# Reading a nanobody interface with a DUF3795 protein

The starting design is a 126-residue nanobody (VHH) modelled against a DUF3795 domain-containing protein from Muribaculaceae.

Target: MEKKDCAAGANCCLECGEPLSGRCDKKFCGDYCRNAYNNRLHVSERRLMEGVNRKLAKNHKVLEKAAGPWSRLSELEKEGFAKSFFTGCRGYGICRTYECYDIRYRIAFGYLMKL

Starting nanobody: QVQLVESGGGLVQPGGSLRLSCAASGSDFSLSFIGWYRQAPGKQRELVAHIDPEGDTEYADSVKGRFTISRDNAKNTVYLQMNSLKPEDTAVYYCNEVSLLKLLYDDDDEDEVSSWGQGTQVTVSS

This is the structural model for those sequences.
């Protein structure tokens, strides 16, 4: 739906862009526009969270399948491991410990070591 | 605990060569990440060359093509062959070992997972 541009200095509906009358804190011209705006916002938020969750779930699967206690990070990345996505981290330097849900690991010198 | 002894430093003219050695005793050296670091007066210690348990190597840009790190697991020794030496290579060179097994112990203390040698002086001057 194309939103109409609001005239300079006018208070306009956040969904349709039509000028608003009444209270200065009014955001929508009616219930239809309020509901449409909120539905669009919820879908956008859910898609953002789903995108991050897909990365984390993929990382978890890759880490579960990794053989032995250590692996080449480059090999895990070929399987879809995204090193920027984790649920937590603590510590410093080579002892920095990352978490992907229930799996803890360290990354040093191109290796990933599951704890 | 791994103990590291460096040797092979000395005074050499520009363009010359030196071979540093880092001999290890104690735990299994073959499961360690070994690096040569250097520190010039007034500067921070920097990585020069690194070799992992599988034999893969990495070098600082300033030494690529001139320095070669290698390991001899039978002798528990790592070498740094330094060719085409320049005055800017003047520094104390340190050997560092990081134990893969200790990293797996979930030890938060960096001093417990790594060991350093005492250092060997390399001086390049005419």
């Amino acid at each position: 739906m194309e939103k109409k541009d609001c005239a300079a200095g006018a208070n306009c509906c956040l969904e349709c862009g039509e000028p608003l009358s009444g209270r200065c804190d009014k955001k929508f011209c009616g219930d239809y526009c309020r509901n449409a705006y909120n539905n669009r916002l919820h879908v956008s938020e859910r898609r953002l969270m789903e995108g991050v969750n897909r990365k984390l779930a993929k990382n978890h699967k890759v880490l579960e399948k990794a053989a032995g206690p250590w692996s080449r990070l480059s090999e895990l990345e070929k399987e879809g491991f995204a090193k920027s996505f984790f649920t937590g981290c603590r510590g410093y330097g080579i002892c920095r410990t990352y978490e992907c849900y229930d799996i803890r690991y360290r990354i040093a010198f191109g290796y990933l070591m599951k704890l | 605990q791994v103990q590291l002894v460096e040797s092979g430093g000395g005074l050499v003219q520009p363009g010359g060569s030196l071979r540093l050695s880092c001999a290890a005793s104690g735990s299994d050296f073959s499961l360690s990440f070994i690096g040569w670091y250097r520190q010039a007066p007034g500067k921070q210690r920097e990585l020069v060359a690194h070799i992992d348990p599988e034999g893969d190597t990495e070098y600082a840009d300033s030494v690529k093509g001139r320095f070669t790190i290698s390991r001899d697991n039978a002798k528990n020794t790592v070498y740094l062959q330094m060719n085409s030496l320049k005055p800017e290579d003047t520094a104390v060179y340190y050997c560092n070992e990081v134990s893969l097994l200790k990293l797996l112990y979930d030890d938060d203390d960096e001093d417990e997972v790594s060991s350093w040698g005492q250092g060997t002086q390399v001086t390049v001057s005419s």

Numbering runs sequentially along each chain, without an antibody scheme. All structures and outcomes here are computed predictions, untested by experiment.

The nanobody sits across target strands and neighbouring loops. In CDR1, Leu31 meets target Trp70, and Phe33 meets Phe109 and Tyr111. In CDR2, Asp52, Glu54 and Asp56 form salt bridges with target Arg72. CDR3 lays Val98, Leu100, Leu103 and Leu104 over a hydrophobic surface that includes target Trp70, Ile94 and Met113, then continues into an acidic stretch near target Arg90, Arg104 and Arg106.

Each variant is made from, and compared with, the baseline: the best design so far.

## 1. H50Y, L103F, L104I

For predicted binding, is this variant an upgrade or a downgrade?

Result: A large downgrade, with no reliable pose. In the baseline, binder His50 touches target Phe109, Leu103 touches Ile94 and Met113, and Leu104 touches Pro69, Trp70 and Met113. The replacements can all pack, so bulk or shape may be the problem, though no single mutation can be blamed.

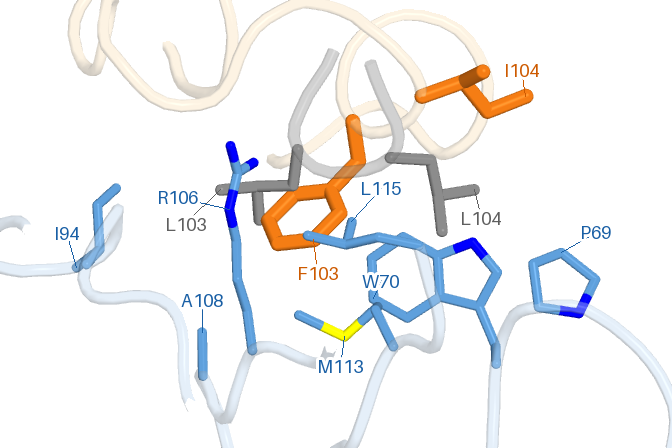
L103F and L104I near target Trp70, Ile94 and Met113, with old side chains gray, new ones orange and target residues blue. Only one of the repeated predictions is pictured each time, with dashes for its possible hydrogen bonds; the discussion ignores those that don't recur across predictions.

## 2. F33L, L103G, D108S

Does this variant gain or lose predicted affinity?

Result: It loses heavily, and its placement is uncertain. The mutations remove the binder ring lying against target Phe109 and Tyr111, the side chain covering Ile94 and Met113, and the charge pairing with Arg90 and Arg106. Any of these losses could matter.

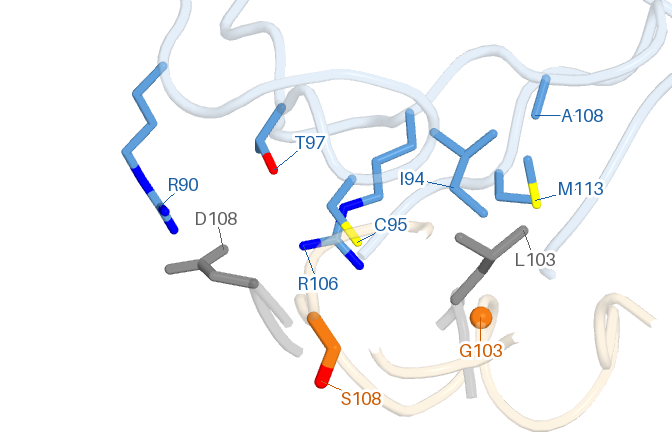
L103G and D108S laid onto the earlier pose, near target Arg90, Ile94, Arg106 and Met113.

## 3. D107Y

Does D107Y affect modelled binding?

Result: It seems to: binding improves greatly, and this variant becomes the baseline. Binder residue 107, in CDR3, makes a backbone hydrogen bond to target Arg106 as either Asp or Tyr. Elsewhere, binder Glu54 gains a hydrogen bond to Tyr111, while Asp108 loses its salt bridge with Arg106. These contacts hardly explain so large a gain. Removing a charge from a crowded acidic stretch may help the loop settle.

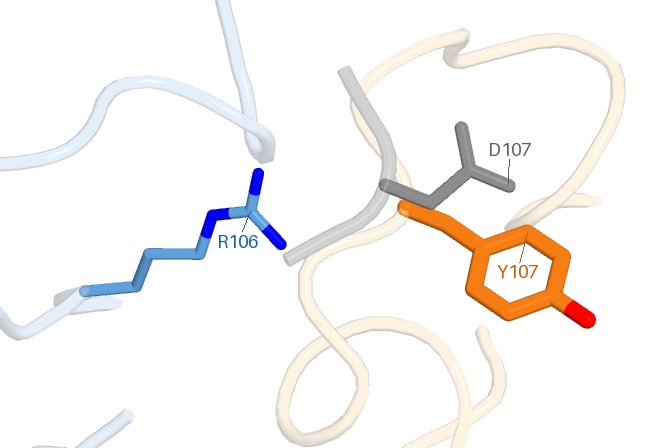
D107Y beside target Arg106.

## 4. D52N, L103G

Would these mutations make the binder better?

Result: Probably not; it is predicted to be far worse, with no dependable pose. Asn keeps the size of binder Asp52 but lacks the charge for its salt bridge with target Arg72. Gly103 has no side chain to cover target Ile94, Cys95 and Met113. Both variants with Gly103 fare badly, although neither tests it alone.

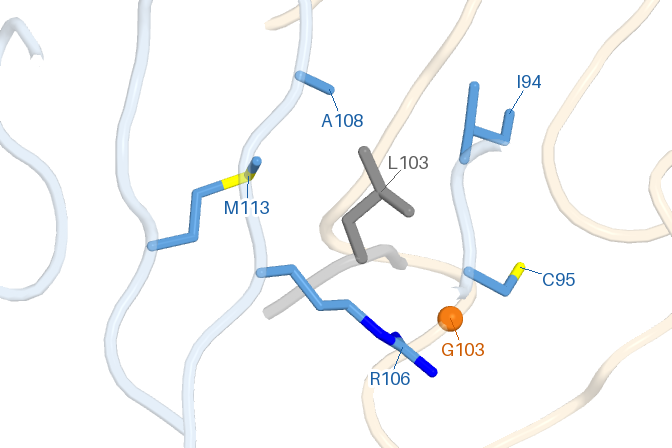
L103G laid onto the earlier pose, near target Ile94, Cys95 and Met113.

## 5. L104V, D108W

Is this pair a predicted upgrade or downgrade?

Result: A downgrade. The shorter binder Val104 keeps target Pro69 and Met113 but no longer reaches Trp70. Trp108 packs against target Arg90, Gly91 and Thr97, where Asp only grazed Cys95 and Arg106. Binder Glu54 also loses hold of Tyr111, and Asp106 loses a salt bridge with Arg106. The new packing apparently fails to repay these losses.

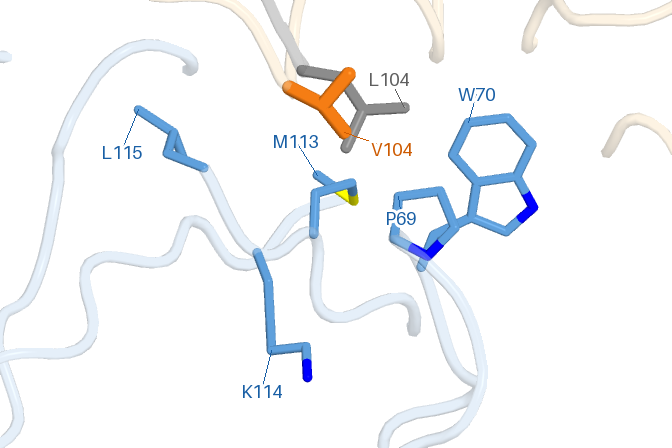
L104V near target Pro69, Trp70 and Met113.

## 6. P53L, G55S, E110D

Is affinity expected to rise or fall with these mutations?

Result: Neither; predicted affinity is about conserved, and the baseline stays. Binder Leu53 reaches target Tyr111, which Pro53 no longer touches steadily in the baseline. Residue 55 makes no lasting contact either way. Asp110 keeps Glu's packing and hydrogen bond at target Ile94, adding contact with Gly93 and a bond to the Cys95 backbone. Binder Asp52 loses its hydrogen bond to Tyr111, perhaps offsetting the gains.

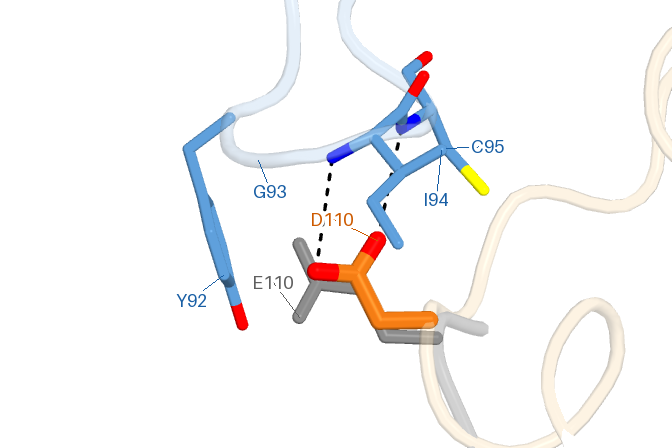
E110D beside target Gly93, Ile94 and Cys95.

## 7. L103R, Y107L

Do these mutations change predicted binding?

Result: They seem to: it weakens sharply, and no pose is convincing. Arg103 brings a positive charge to the binder position that covers target Ile94, Cys95 and Met113, close to positively charged Arg106. That looks like the poorer match, since Leu107 could in principle keep Tyr's backbone hydrogen bond, but the effects are not separated.

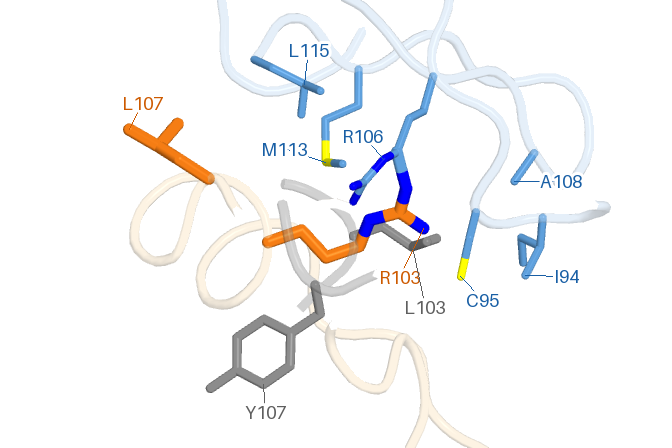
L103R and Y107L near target Ile94, Arg106 and Met113.

## 8. P53L, L103I, E110D

Would this combination improve the binder?

Result: Probably, yes. It is predicted to bind better, and all three mutations enter the baseline. Binder Leu53 adds packing on target Trp70 and Tyr111, and Asp110 again bonds to the backbone of Ile94 and Cys95. Ile103 trades contact with Cys95 for packing on Arg106, keeping Ile94, Met113 and its backbone hydrogen bond. Binder Glu54 now packs against Arg72, though it and Asp52 lose hydrogen bonds to Tyr111.

Comparison with variant 6 suggests that Ile103 helps, but that variant also carries G55S.

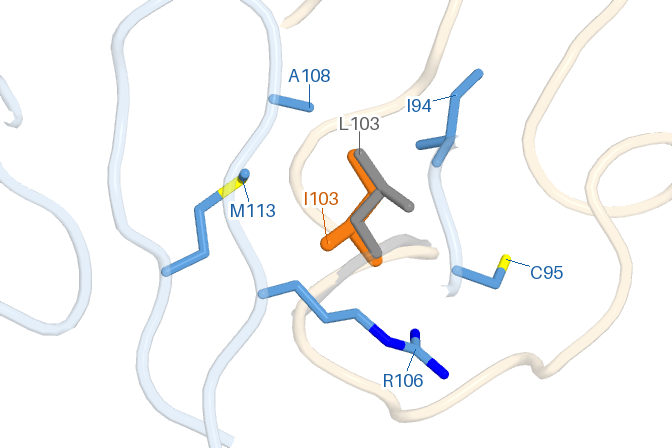
L103I near target Ile94, Cys95, Arg106 and Met113.

## 9. L100S, L104Y, Y107T

In the prediction, is this variant an upgrade or a downgrade?

Result: A steep downgrade, leaving the pose unresolved. Binder Leu100 and Leu104 jointly cover target Trp70 and Met113. Small, polar Ser probably leaves a gap there, while Tyr may be too bulky. Thr107 could also alter the backbone that bonds to target Arg106.

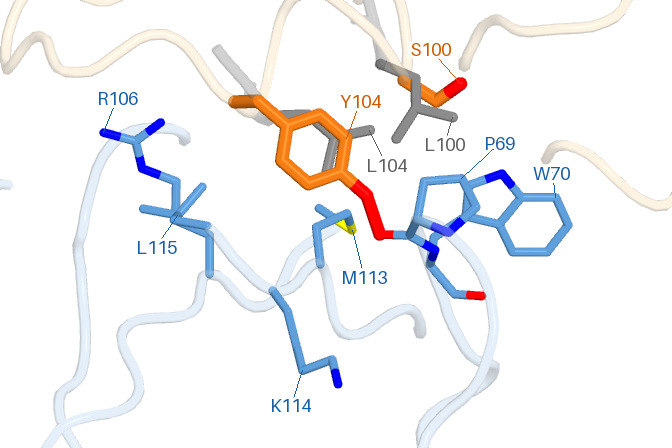
L100S and L104Y near target Pro69, Trp70 and Met113.

## 10. F33S, I103T, L104K

Does computed affinity grow or shrink here?

Result: It shrinks greatly, and the binder finds no trustworthy position. Ser33 removes the ring against target Phe109 and Tyr111, Thr103 brings a hydroxyl toward Ile94 and Met113, and Lys104 brings a charge toward Pro69 and Trp70. Each probably suits this hydrophobic surface less well.

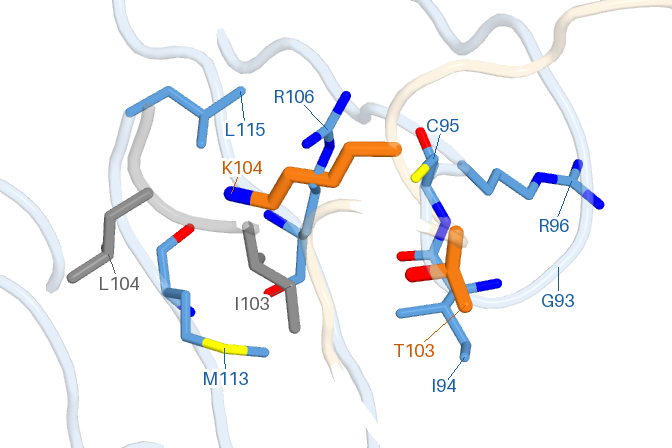
I103T and L104K laid onto the earlier pose, near target Ile94, Arg106 and Met113.

## 11. L53Y, L104E, D106K

Do these mutations alter how well the binder is predicted to bind?

Result: They seem to: binding is much weaker, with no credible pose. Lys106 reverses the binder charge that pairs with target Arg104 and Arg106. Glu104 places an acid where Leu covers Pro69, Trp70 and Met113, and Tyr53 enlarges the side chain against Trp70 and Tyr111. Repulsion, buried charge and crowding are all possible causes.

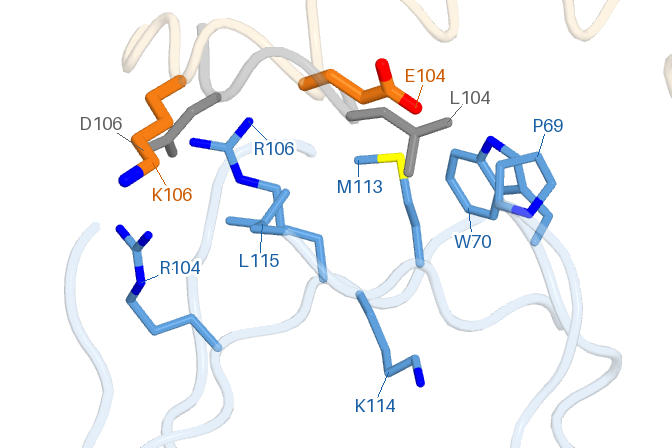
L104E and D106K near target Trp70, Arg104, Arg106 and Met113.

## 12. L100I, Y107P

Would this pair make a better binder?

Result: Probably, yes; predicted binding improves, and both mutations join the baseline. Binder Ile100 covers target Trp70 and Met113 as Leu did, and Pro107 keeps the backbone hydrogen bond to Arg106. Binder Glu54 loses its packing on Arg72. The contacts do not explain the gain, though proline may stiffen CDR3 in a useful shape.

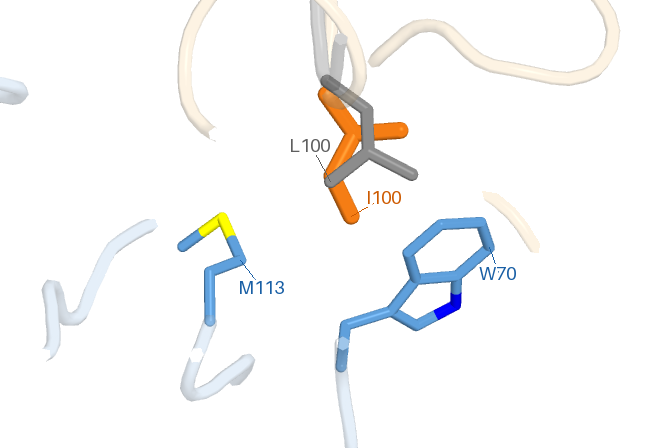
L100I beside target Trp70 and Met113.

## 13. G55S, I100L, L104M

For modelled binding, is this a step up or down?

Result: A step down. Binder Leu100 and Met104 keep their predecessors' partners among target Pro69, Trp70 and Met113, and Ser55 stays clear of the target. Binder Leu53, however, loses contact with Trp70. Flexible Met may fit less snugly, but the cause is unclear.

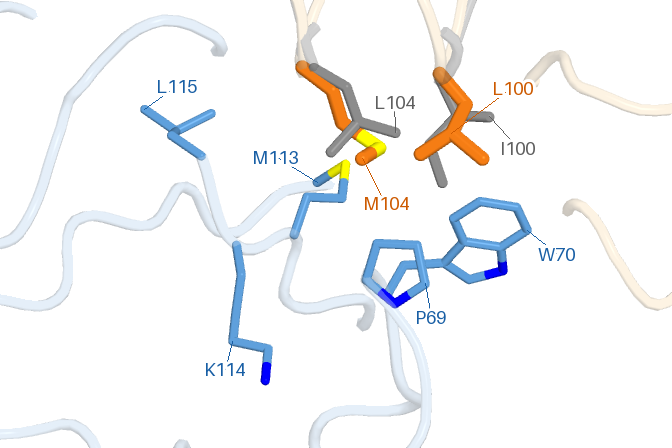
I100L and L104M near target Pro69, Trp70 and Met113.

## 14. I100L, L104M, Y105E

Does this variant gain or lose expected affinity?

Result: Neither; the prediction is about level, and the baseline stays. Binder Leu100 and Met104 again keep their contacts, and Leu53 again loses target Trp70. Residue 105 has no stable target contact as Tyr or Glu. Met104 can therefore be tolerated, and the contacts do not explain the difference from variant 13.

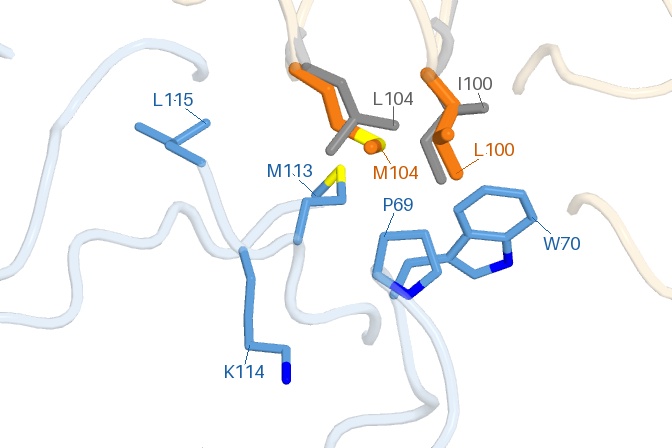
L104M and I100L beside target Pro69, Trp70 and Met113.

## 15. G55S, I100L

Does this pair affect computed binding?

Result: It doesn't appear to, so the baseline is kept. Binder Leu100 still covers target Trp70 and Met113, and Ser55 makes no lasting contact, though Leu104 slips off Trp70. Leu and Ile seem roughly interchangeable at 100, which points tentatively to Pro107 as the source of the gain in variant 12.

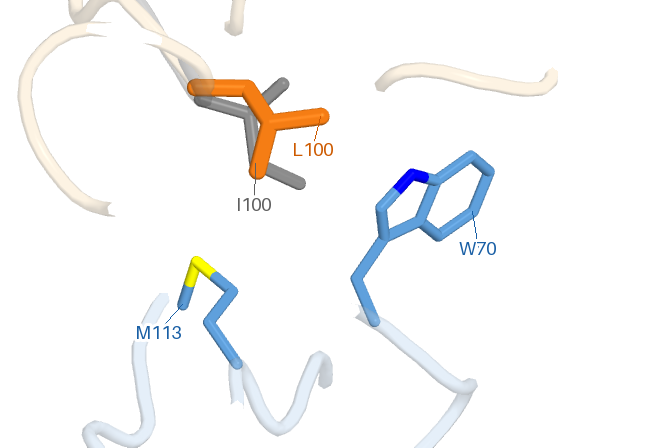
I100L beside target Trp70 and Met113.

## 16. D56E, I103V, D109Y

Would these mutations strengthen the design?

Result: Probably not; it looks far worse in the prediction, with no settled pose. Glu56 lengthens a binder side chain paired with target Arg72. Val103 shortens the one against Ile94, Arg106 and Met113, and Tyr109 adds bulk where Asp only brushes Cys95. Even the conservative swaps may upset the fit, but their share is unknown.

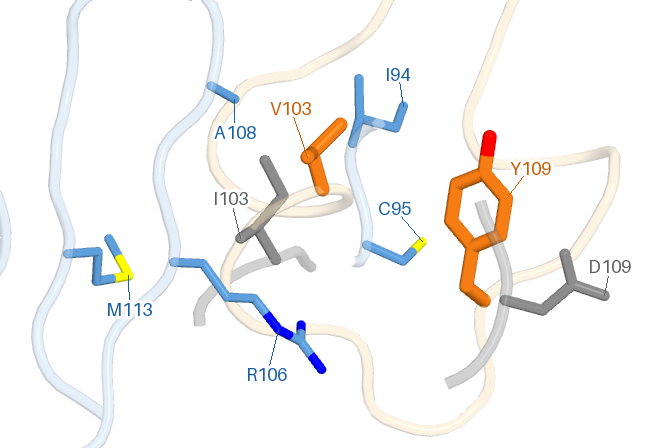
I103V and D109Y near target Ile94, Cys95, Arg106 and Met113.

## 17. H50Y, D52W, I100L

Is this variant predicted to be an upgrade or a downgrade?

Result: A large downgrade, without a reliable pose. Leu100 is tolerated in other variants, so suspicion falls on CDR2. Trp52 cannot make Asp's salt bridge with target Arg72, and together with Tyr50 it may crowd Phe109 and Tyr111.

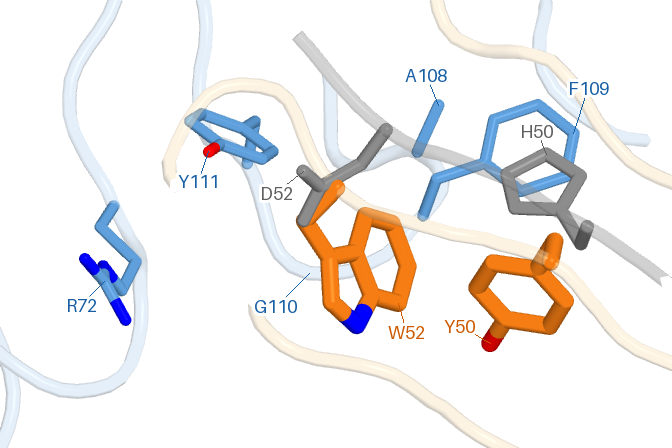
H50Y and D52W near target Arg72, Phe109 and Tyr111.

## What this target wants

The best design is variant 12, predicted to bind far better than the start, with a confidently modelled interface. It carries P53L, L100I, L103I, D107P and E110D.

Final nanobody: QVQLVESGGGLVQPGGSLRLSCAASGSDFSLSFIGWYRQAPGKQRELVAHIDLEGDTEYADSVKGRFTISRDNAKNTVYLQMNSLKPEDTAVYYCNEVSILKILYDPDDDDEVSSWGQGTQVTVSS

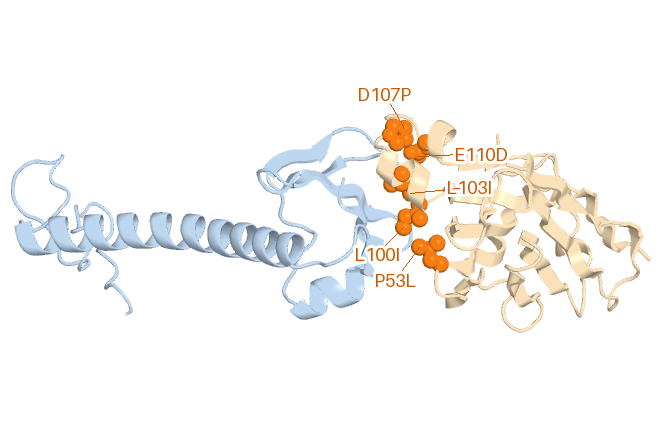
The whole final complex, with the target pale blue, the binder pale orange and side chains that differ from the start as orange spheres.

The predictions favor aliphatic side chains over target Trp70, Ile94 and Met113: Leu or Ile at binder 100, Ile at 103 and Leu at 104, supported by Leu31, Leu53, Val98 and Val113. Binder Phe33 and His50 cover target Phe109.

Around this core, they favor keeping binder Asp52, Glu54 and Asp56 against target Arg72, and Asp106 against Arg104 and Arg106. Asp or Glu at binder 110 can bond to the backbone at target Ile94. Binder 107 bonds through its own backbone, and the best designs have Pro or Tyr there in place of Asp.

The predictions argue against Gly, polar or charged residues in the hydrophobic core, aromatic bulk at binder 50, 52, 103 or 104, and removing the acids paired with target Arg72 and Arg104. These warnings come from combined mutations, so each is an inference.